Designing a nanobody against a bacterial CoA-binding protein

The site on this bacterial CoA-binding protein poses a problem of mixed chemistry. Aromatic and aliphatic side chains lie among lysines and open stretches of loop backbone, so a binder has to cover greasy surface without leaving polar groups cut off from both water and hydrogen-bond partners.

The target sequence: MNPTEYGLIAVVGVSDNASKYGYKIFRDLLKAGYPVKGVNPKGGFVLGNRLYPSLDEIEKRPDLVITVIPPDATVAVIEQCNKLGIKTVWMQPGSESPAALKKAKLYGIKTVTACFMVQKGVW

The starting nanobody: QVQLQESGGGLVQAGGSLRLSCAKSGRGFFDFSMGWFRQAPGKEREFVAAINYFDGSTNYADSVKGRFTILRDKGMNTAYLQMNSLEPEDTAVYYCAAKVLSLVEGSLEVFWGQGTQVTVSS

The predicted pose of the binder on its target:
């Protein structure tokens, strides 16, 4: 059986601070072998990977965007996803807001509001 | 639609070993974890083991710790359950489960296999 295509993941809110969830999620996706790019407006490097300043600078369009950023910033990410044709956004706890969810619904963007770390521990 | 196919069940003597496999297929999904559950006659289905595909962390029911090991292949489409030091109490139908994000629906979903019988004789 051929594996399903995973698609490209973008994690918005990756920093070099190993105690932050953006770092941890990025690390875990890299370790699992998923194609993933990190986004931080300040750029930089994390775990040997260059961070992109914005979603539109990533060469391939991501199939999934994971946000680990304040709710205010998530609204702007939803707008970028609409412009880029990205259809699925996974908002971590603390990253969602009524405004972001309303805008995602308006744009036909599917949203997931669940904690990445809880998913691995729930079973 | 995700589809799960278990294999490797059968009859084994107490103290023996068995390795179950679960092959996952389907499109438009992002994998979180795969796990094994079991159901003995007259009992509720119970958790056995799970592996998280993001960081490789594992979780086990207390009753199987030290005896069972969950593994996955590098292709992320197959999970295994290595069962050592089997006891008659391990007799059950074993079900594979996969927790995924459906990229089409934008929802977290759990899919189940049909089950495979494991029988441990004394």
């Amino acid at each position: 059986m051929n594996p399903t295509e995973y698609g490209l993941i973008a994690v918005v809110g990756v920093s070099d601070n190993a105690s932050k969830y953006g770092y941890k999620i990025f690390r875990d996706l890299l370790k699992a072998g998923y194609p993933v790019k990190g986004v931080n407006p300040k750029g930089g490097f994390v775990l040997g990977n260059r961070l992109y300043p914005s979603l539109d600078e990533i060469e391939k369009r991501p199939d999934l965007v994971i946000t680990v950023i304040p709710p205010d910033a998530t609204v702007a990410v939803i707008e970028q996803c609409n412009k880029l044709g990205i259809k699925t956004v996974w908002m971590q706890p603390g990253s969602e807001s009524p405004a972001a969810l309303k805008k995602a619904k308006l744009y036909g963007i599917k949203t997931v509001t669940a904690c990445f770390m809880v998913q691995k521990g729930v079973w | 639609q995700v589809q799960l196919q278990e294999s490797g069940g059968g009859l084994v003597q107490a103290g023996g070993s068995l390795r179950l496999s679960c092959a996952k297929s389907g499109r438009g999904f992002f994998d979180f974890s795969m796990g094994w559950f079991r159901q003995a006659p007259g009992k509720e289905r119970e958790f056995v083991a799970a592996i998280n595909y993001f960081d490789g962390s594992t979780n086990y029911a207390d009753s199987v710790k030290g005896r069972f090991t969950i593994l996955r292949d590098k292709g992320m489409n197959t999970a295994y359950l290595q069962m050592n030091s089997l006891e008659p109490e391990d007799t059950a139908v074993y079900y594979c489960a996969a927790k995924v994000l459906s990229l089409v629906e934008g929802s977290l979903e759990v899919f189940w296999g049909q089950g495979t019988q494991v029988t441990v004789s004394s």

Residues are numbered sequentially along each chain, not by an antibody scheme. Every structure and outcome here comes from computation, and none from an experiment.

At the start, the binder's CDR1 and CDR2 loops set phenylalanines against the target's Ile9, Tyr34, Trp90 and Phe116. CDR3 lays leucines on the target's Leu64 and Val112, while framework and loop residues surround the target's terminal Trp123. Each design is compared with the working design, the best one up to that point.

1. Does the design with arginine in place of Ser107 bind the target more tightly than the starting nanobody does? Yes, more tightly, by prediction. Either side chain at this CDR3 position only grazes the target's Val112. Elsewhere, binder Phe32 meets target Lys120 and the backbone of binder Val104 hydrogen-bonds to target Lys110, while the binder's Asn52 and Leu101 stop packing against the target's Lys120 and Val112, respectively. The benefit may therefore be indirect. Arg107 joins the working design.

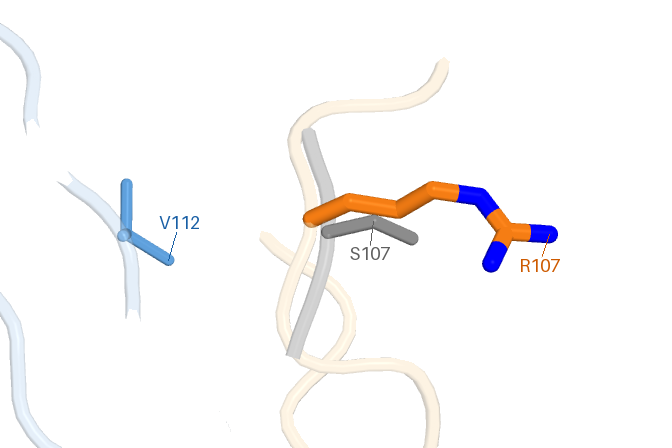
Arginine in place of Ser107 near target Val112, with the old side chain gray, the new one orange and target residues blue. Throughout, dashed lines are the polar contacts of just the one model drawn; the text follows the consensus of the predictions, so the two can differ.

2. Will isoleucine in place of Leu101 let the binder engage the target more strongly? No, less strongly in the model. This CDR3 leucine rests on the target's Leu64 and Trp90, whereas isoleucine keeps only Trp90, and some CDR1 contacts shift too. Branching closer to the backbone probably makes it harder to span both residues. Leu101 stays.

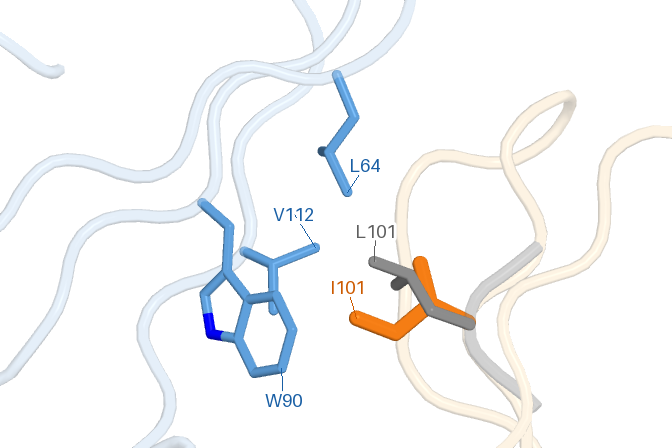
Isoleucine in place of Leu101, with target Leu64, Trp90 and Val112.

3. Can the design with histidine in place of Phe30 out-bind the working design? No, it is predicted to fall far short. In CDR1, Phe30 sits among the target's Ile9, Leu29, Tyr34, Trp90 and Phe116. With histidine, the binder cannot be placed reliably, so there are no new contacts to read. A smaller, more polar ring plausibly covers this hydrophobic patch poorly, and the mutation is dropped.

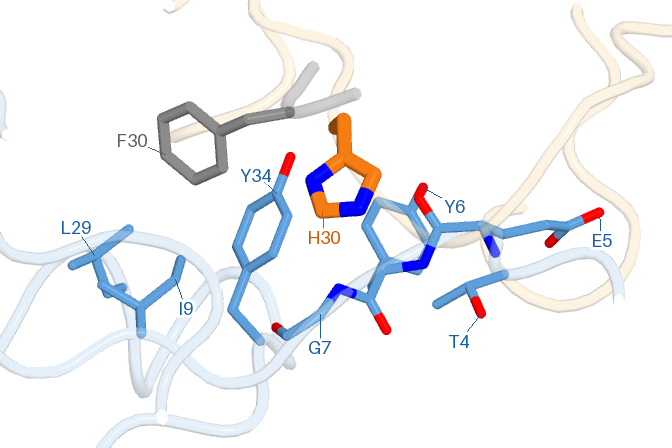
Histidine in place of Phe30, laid onto the earlier design's pose, with target residues including Ile9, Leu29 and Tyr34.

4. With tyrosine in place of Phe30, how well does this binder bind? Probably less well than before, the prediction suggests. Tyrosine keeps the ring that lies against the target's hydrophobic patch but adds a hydroxyl, which may find no partner in this version of the binder. The modelled pose is too uncertain to confirm that. The working design is unchanged.

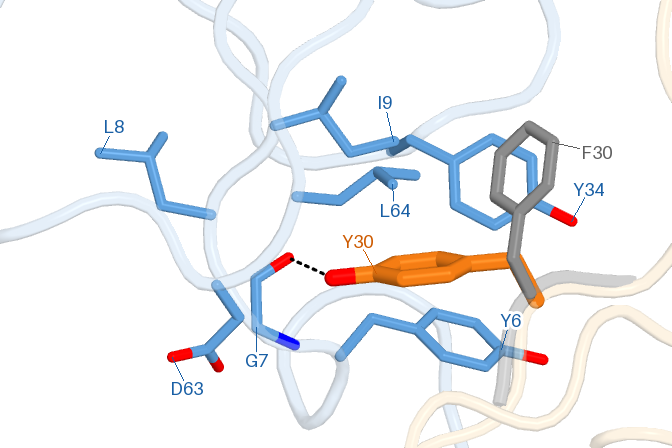
Tyrosine in place of Phe30, with target residues including Gly7, Ile9, Tyr34 and Leu64.

5. Does the design with alanine in place of Val104 bind more tightly than the working design does? No, just as tightly, as computed. The hydrogen bond from this CDR3 residue's backbone to target Lys110 gives way to a glancing contact, and binder Phe32 leaves target Lys120. Neither interaction appears essential. Val104 is retained.

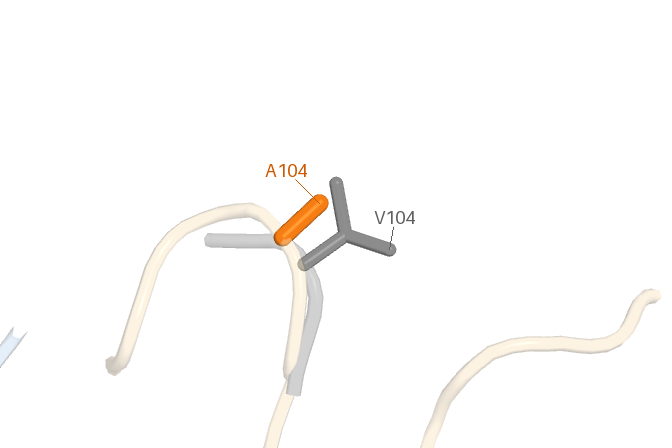
Alanine in place of Val104, with no target residue near enough to draw.

6. Will tryptophan in place of Ser57 let the binder engage the target more strongly? No, about as strongly, by prediction. This CDR2 serine only brushes target Val122, and the large indole finds no lasting partner. Nearby changes may cancel out: for example, binder Ser33 gains a hydrogen bond to target Trp123 while binder Phe54 comes off target Tyr34. Ser57 stays.

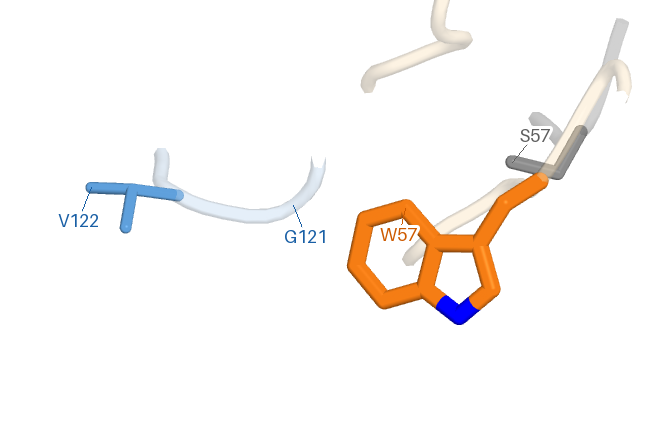
Tryptophan in place of Ser57, with target Gly121 and Val122.

7. Can the design with phenylalanine in place of Val110 out-bind the working design? No, it falls short in the model. Both side chains at this CDR3 position lie against target Trp123. With phenylalanine, binder Lys99 gains a hydrogen bond to the backbone of target Gln119, but the binder's Phe32, Ser33 and Phe54 lose contact with the target's Lys120, Trp123 and Asp28, respectively. The extra bulk may unsettle the fit, and Val110 remains.

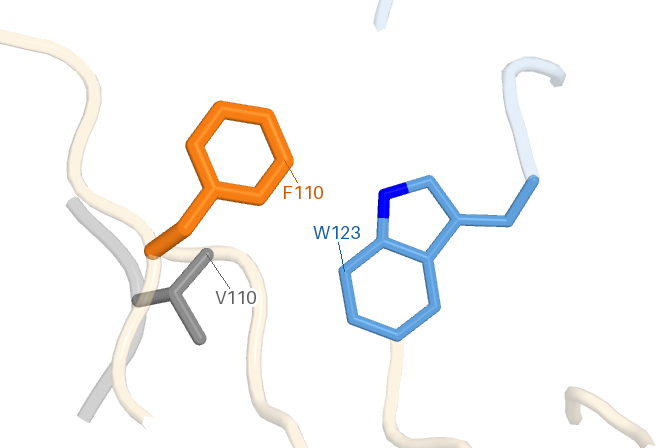
Phenylalanine in place of Val110, beside target Trp123.

8. With methionine in place of Asn52, how well does this binder bind? Probably less well than before, as modelled. In CDR2, Asn52 hydrogen-bonds to the backbone of target Lys120, whereas methionine merely skims the target's Lys120, Gly121 and Trp123. Binder Lys99 gains a bond to the backbone of target Val122, but this apparently does not repay the loss of a polar side chain at 52. Methionine is not kept.

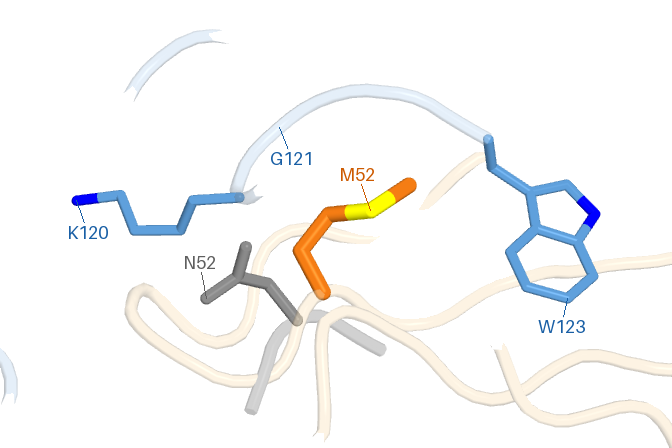
Methionine in place of Asn52, with target Lys120, Gly121 and Trp123.

9. Does the design with serine in place of Asn52 bind more tightly than the working design does? Yes, it is predicted to bind more tightly. Serine preserves the hydrogen bond to the backbone of target Lys120 and also nestles against target Val122. Its shorter side chain may let the target's tail sit closer while still satisfying the backbone. Ser52 is carried forward with Arg107.

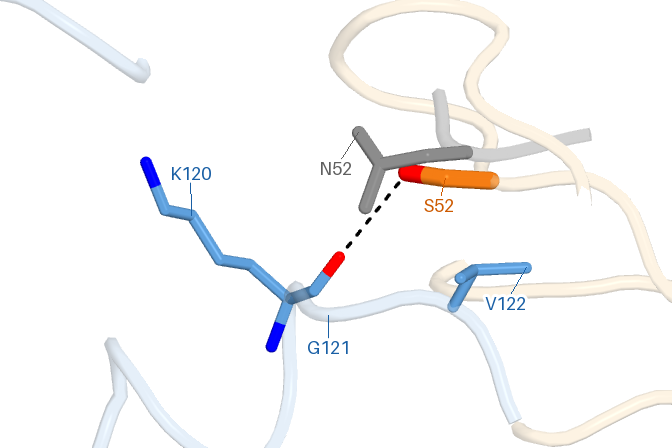
Serine in place of Asn52, with target Lys120, Gly121 and Val122.

10. Will aspartate in place of Val110 let the binder engage the target more strongly? No, less strongly, as computed. Aspartate still touches target Trp123, but binder Asn59 loses its contact with target Val122. A carboxylate is costly to strip of water and is probably a poorer neighbour for the indole. Val110 stays, having fared better than both a larger and a charged replacement.

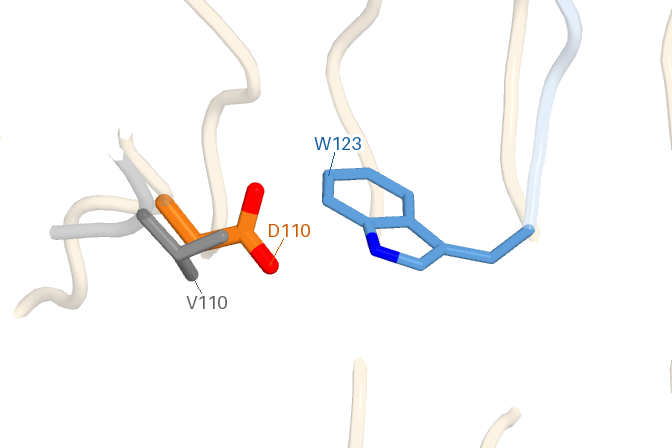
Aspartate in place of Val110, beside target Trp123.

11. Can a design with tyrosine in place of Phe30 out-bind the current working design? Yes, the prediction is that it can. The ring keeps the target's Ile9 and Tyr34 and trades Leu29, Trp90 and Phe116 for Tyr6, Gly7 and Leu64, while the hydroxyl bonds to the backbone of that glycine. The binder's Asn77 and Lys99 also gain hydrogen bonds to the target's Thr4 and Gln119, respectively. This mutation did worse in design 4, and the only difference is binder Ser52, which may permit a pose that satisfies the hydroxyl. Tyr30 joins the working design.

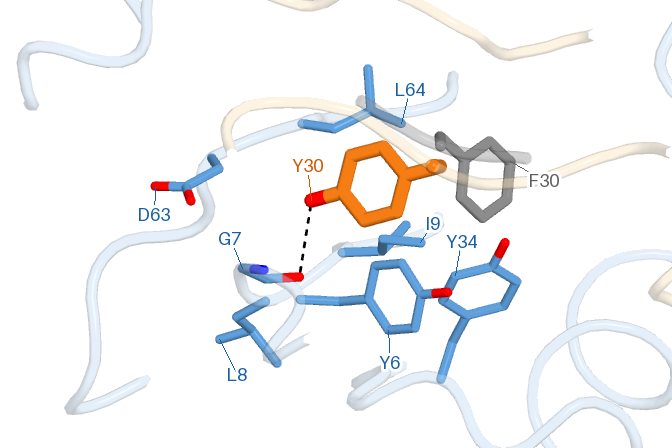
Tyrosine in place of Phe30, with target residues including Tyr6, Gly7, Ile9 and Tyr34.

12. With tryptophan in place of Ala97, how well does this binder bind? Probably far less well than before, by prediction. At the base of CDR3, Ala97 lies directly against target Trp123. The variant yields no dependable pose, but a likely explanation is that the new indole fills the space the target's own tryptophan needs. Ala97 is retained.

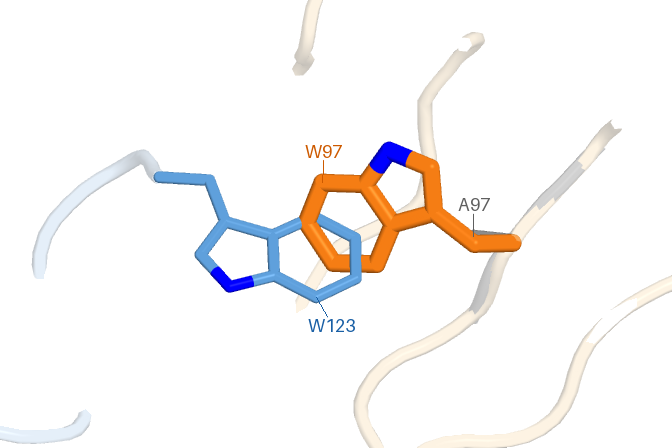
Tryptophan in place of Ala97, laid onto the earlier design's pose, with target Trp123.

13. Does the design with lysine in place of Tyr30 bind more tightly than the working design does? No, far less tightly in the model, which finds no reliable placement for it. Tyrosine both covers the patch around target Ile9 and bonds to the backbone of target Gly7. Lysine has no ring and would presumably bring a charge into largely nonpolar surroundings. Tyr30 stays.

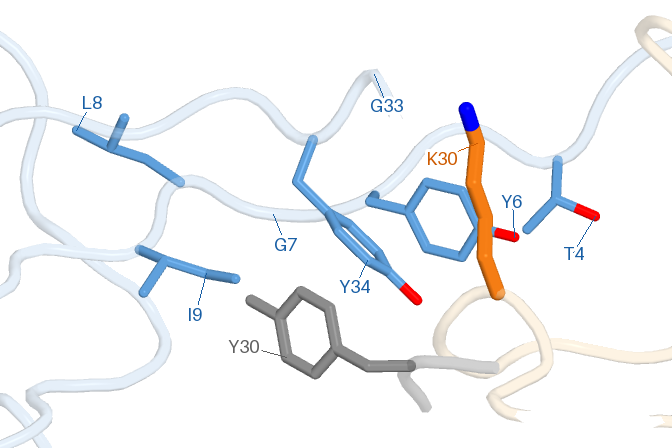
Lysine in place of Tyr30, laid onto the earlier design's pose, with target residues including Tyr6, Gly7, Ile9 and Tyr34.

14. Will leucine in place of Phe32 let the binder engage the target more strongly? No, about as strongly, as computed. This CDR1 ring lies against the target's Trp90, Phe116, Gln119 and Lys120. Leucine only grazes Gln119 and Lys120, while binder Phe54 picks up target Asp28. The contacts do not explain why so much lost packing costs so little. Phe32 remains.

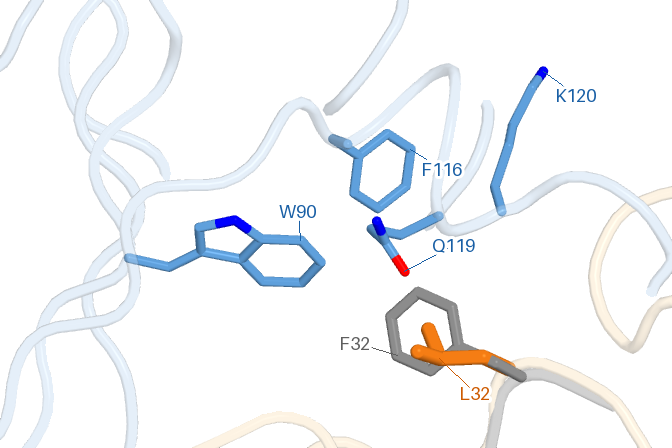
Leucine in place of Phe32, with target Trp90, Phe116, Gln119 and Lys120.

15. Can the design with isoleucine in place of Leu108 out-bind the working design? No, the two are predicted to tie. In CDR3, leucine rests on target Gln119, and isoleucine adds the target's Trp90 and Val112. Binder Phe32, however, loses the target's Phe116 and Lys120, so packing seems to be redistributed with no net gain. Leu108 is kept.

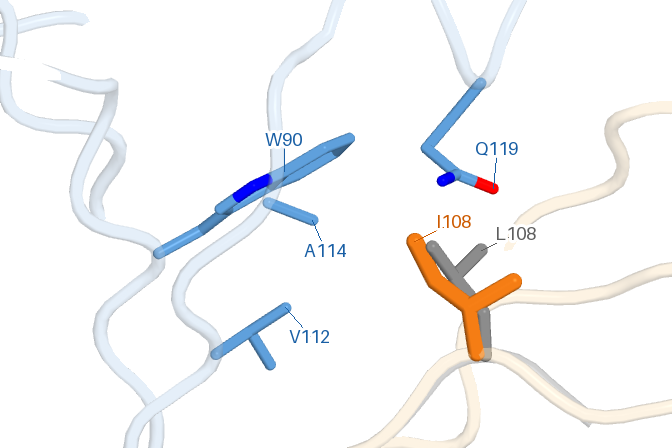
Isoleucine in place of Leu108, with target Trp90, Val112, Ala114 and Gln119.

16. With phenylalanine in place of Tyr53, how well does this binder bind? Probably about as well as before, as modelled. This CDR2 tyrosine leans on the target's Tyr6 and Tyr34, whereas phenylalanine only brushes its Ala32 and Tyr34. A new hydrogen bond from the backbone of binder Leu103 to target Thr88 may offset the looser fit. Tyr53 stays.

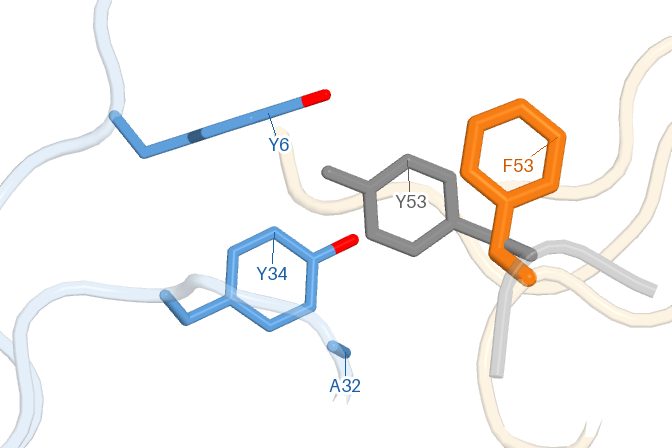
Phenylalanine in place of Tyr53, with target Tyr6, Ala32 and Tyr34.

17. Does the design with valine in place of Asp31 bind more tightly than the working design does? No, just as tightly, by prediction. This CDR1 position loses its hydrogen bond and packing with target Tyr6, but its backbone still bonds to target Tyr34. Binder Asn77 lets go of target Thr4, while binder Met76 settles against both tyrosines, perhaps compensating. Asp31 is retained.

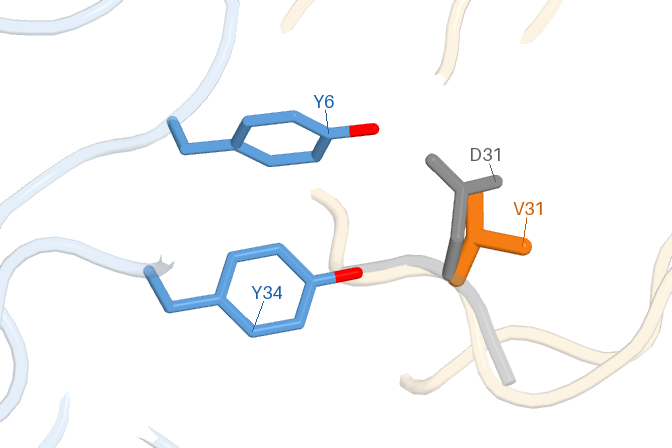
Valine in place of Asp31, with target Tyr6 and Tyr34.

18. Will threonine in place of Val104 let the binder engage the target more strongly? No, about as strongly in the model. Valine and the similarly shaped threonine both make only slight contact with target Lys110, so the added hydroxyl likely has little to act on. Val104 stays.

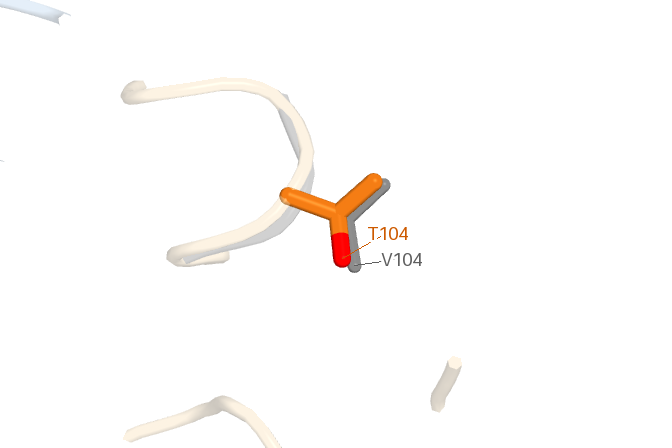
Threonine in place of Val104, with no target residue near enough to draw.

The best design overall carries arginine in place of Ser107, serine in place of Asn52 and tyrosine in place of Phe30. It is predicted to bind far better than the starting nanobody, and its interface is modelled with confidence.

Its sequence: QVQLQESGGGLVQAGGSLRLSCAKSGRGFYDFSMGWFRQAPGKEREFVAAISYFDGSTNYADSVKGRFTILRDKGMNTAYLQMNSLEPEDTAVYYCAAKVLSLVEGRLEVFWGQGTQVTVSS

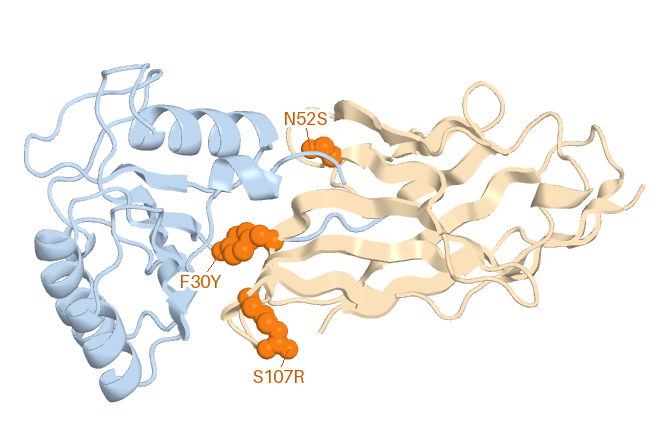
The whole final complex, with the target pale blue, the binder pale orange and the side chains that differ from the start as orange spheres.

The predictions favor a binder that holds both ends of the target chain. Near the N-terminus, binder position 30 needs a six-membered aromatic ring against the target's Ile9 and Tyr34. Tyrosine, bonded to the backbone of target Gly7, does best, but only with serine at binder position 52, so a mutation that fails once can merit another try. At the C-terminus, that small polar serine bonds to the backbone of target Lys120, while the binder's compact, nonpolar Ala97 and Val110 make room for target Trp123.

Between these anchors, the predictions favor leucine at binder position 101, spanning the target's Leu64 and Trp90, and arginine at 107, for reasons its own contacts leave unclear. Binder positions 31, 32, 53, 57, 104 and 108 accept the replacements tried without clear gain or loss. The changes to avoid in the binder, by prediction, are histidine or lysine at 30 and tryptophan at 97 above all, followed by methionine at 52, isoleucine at 101, and a bulky ring or negative charge at 110.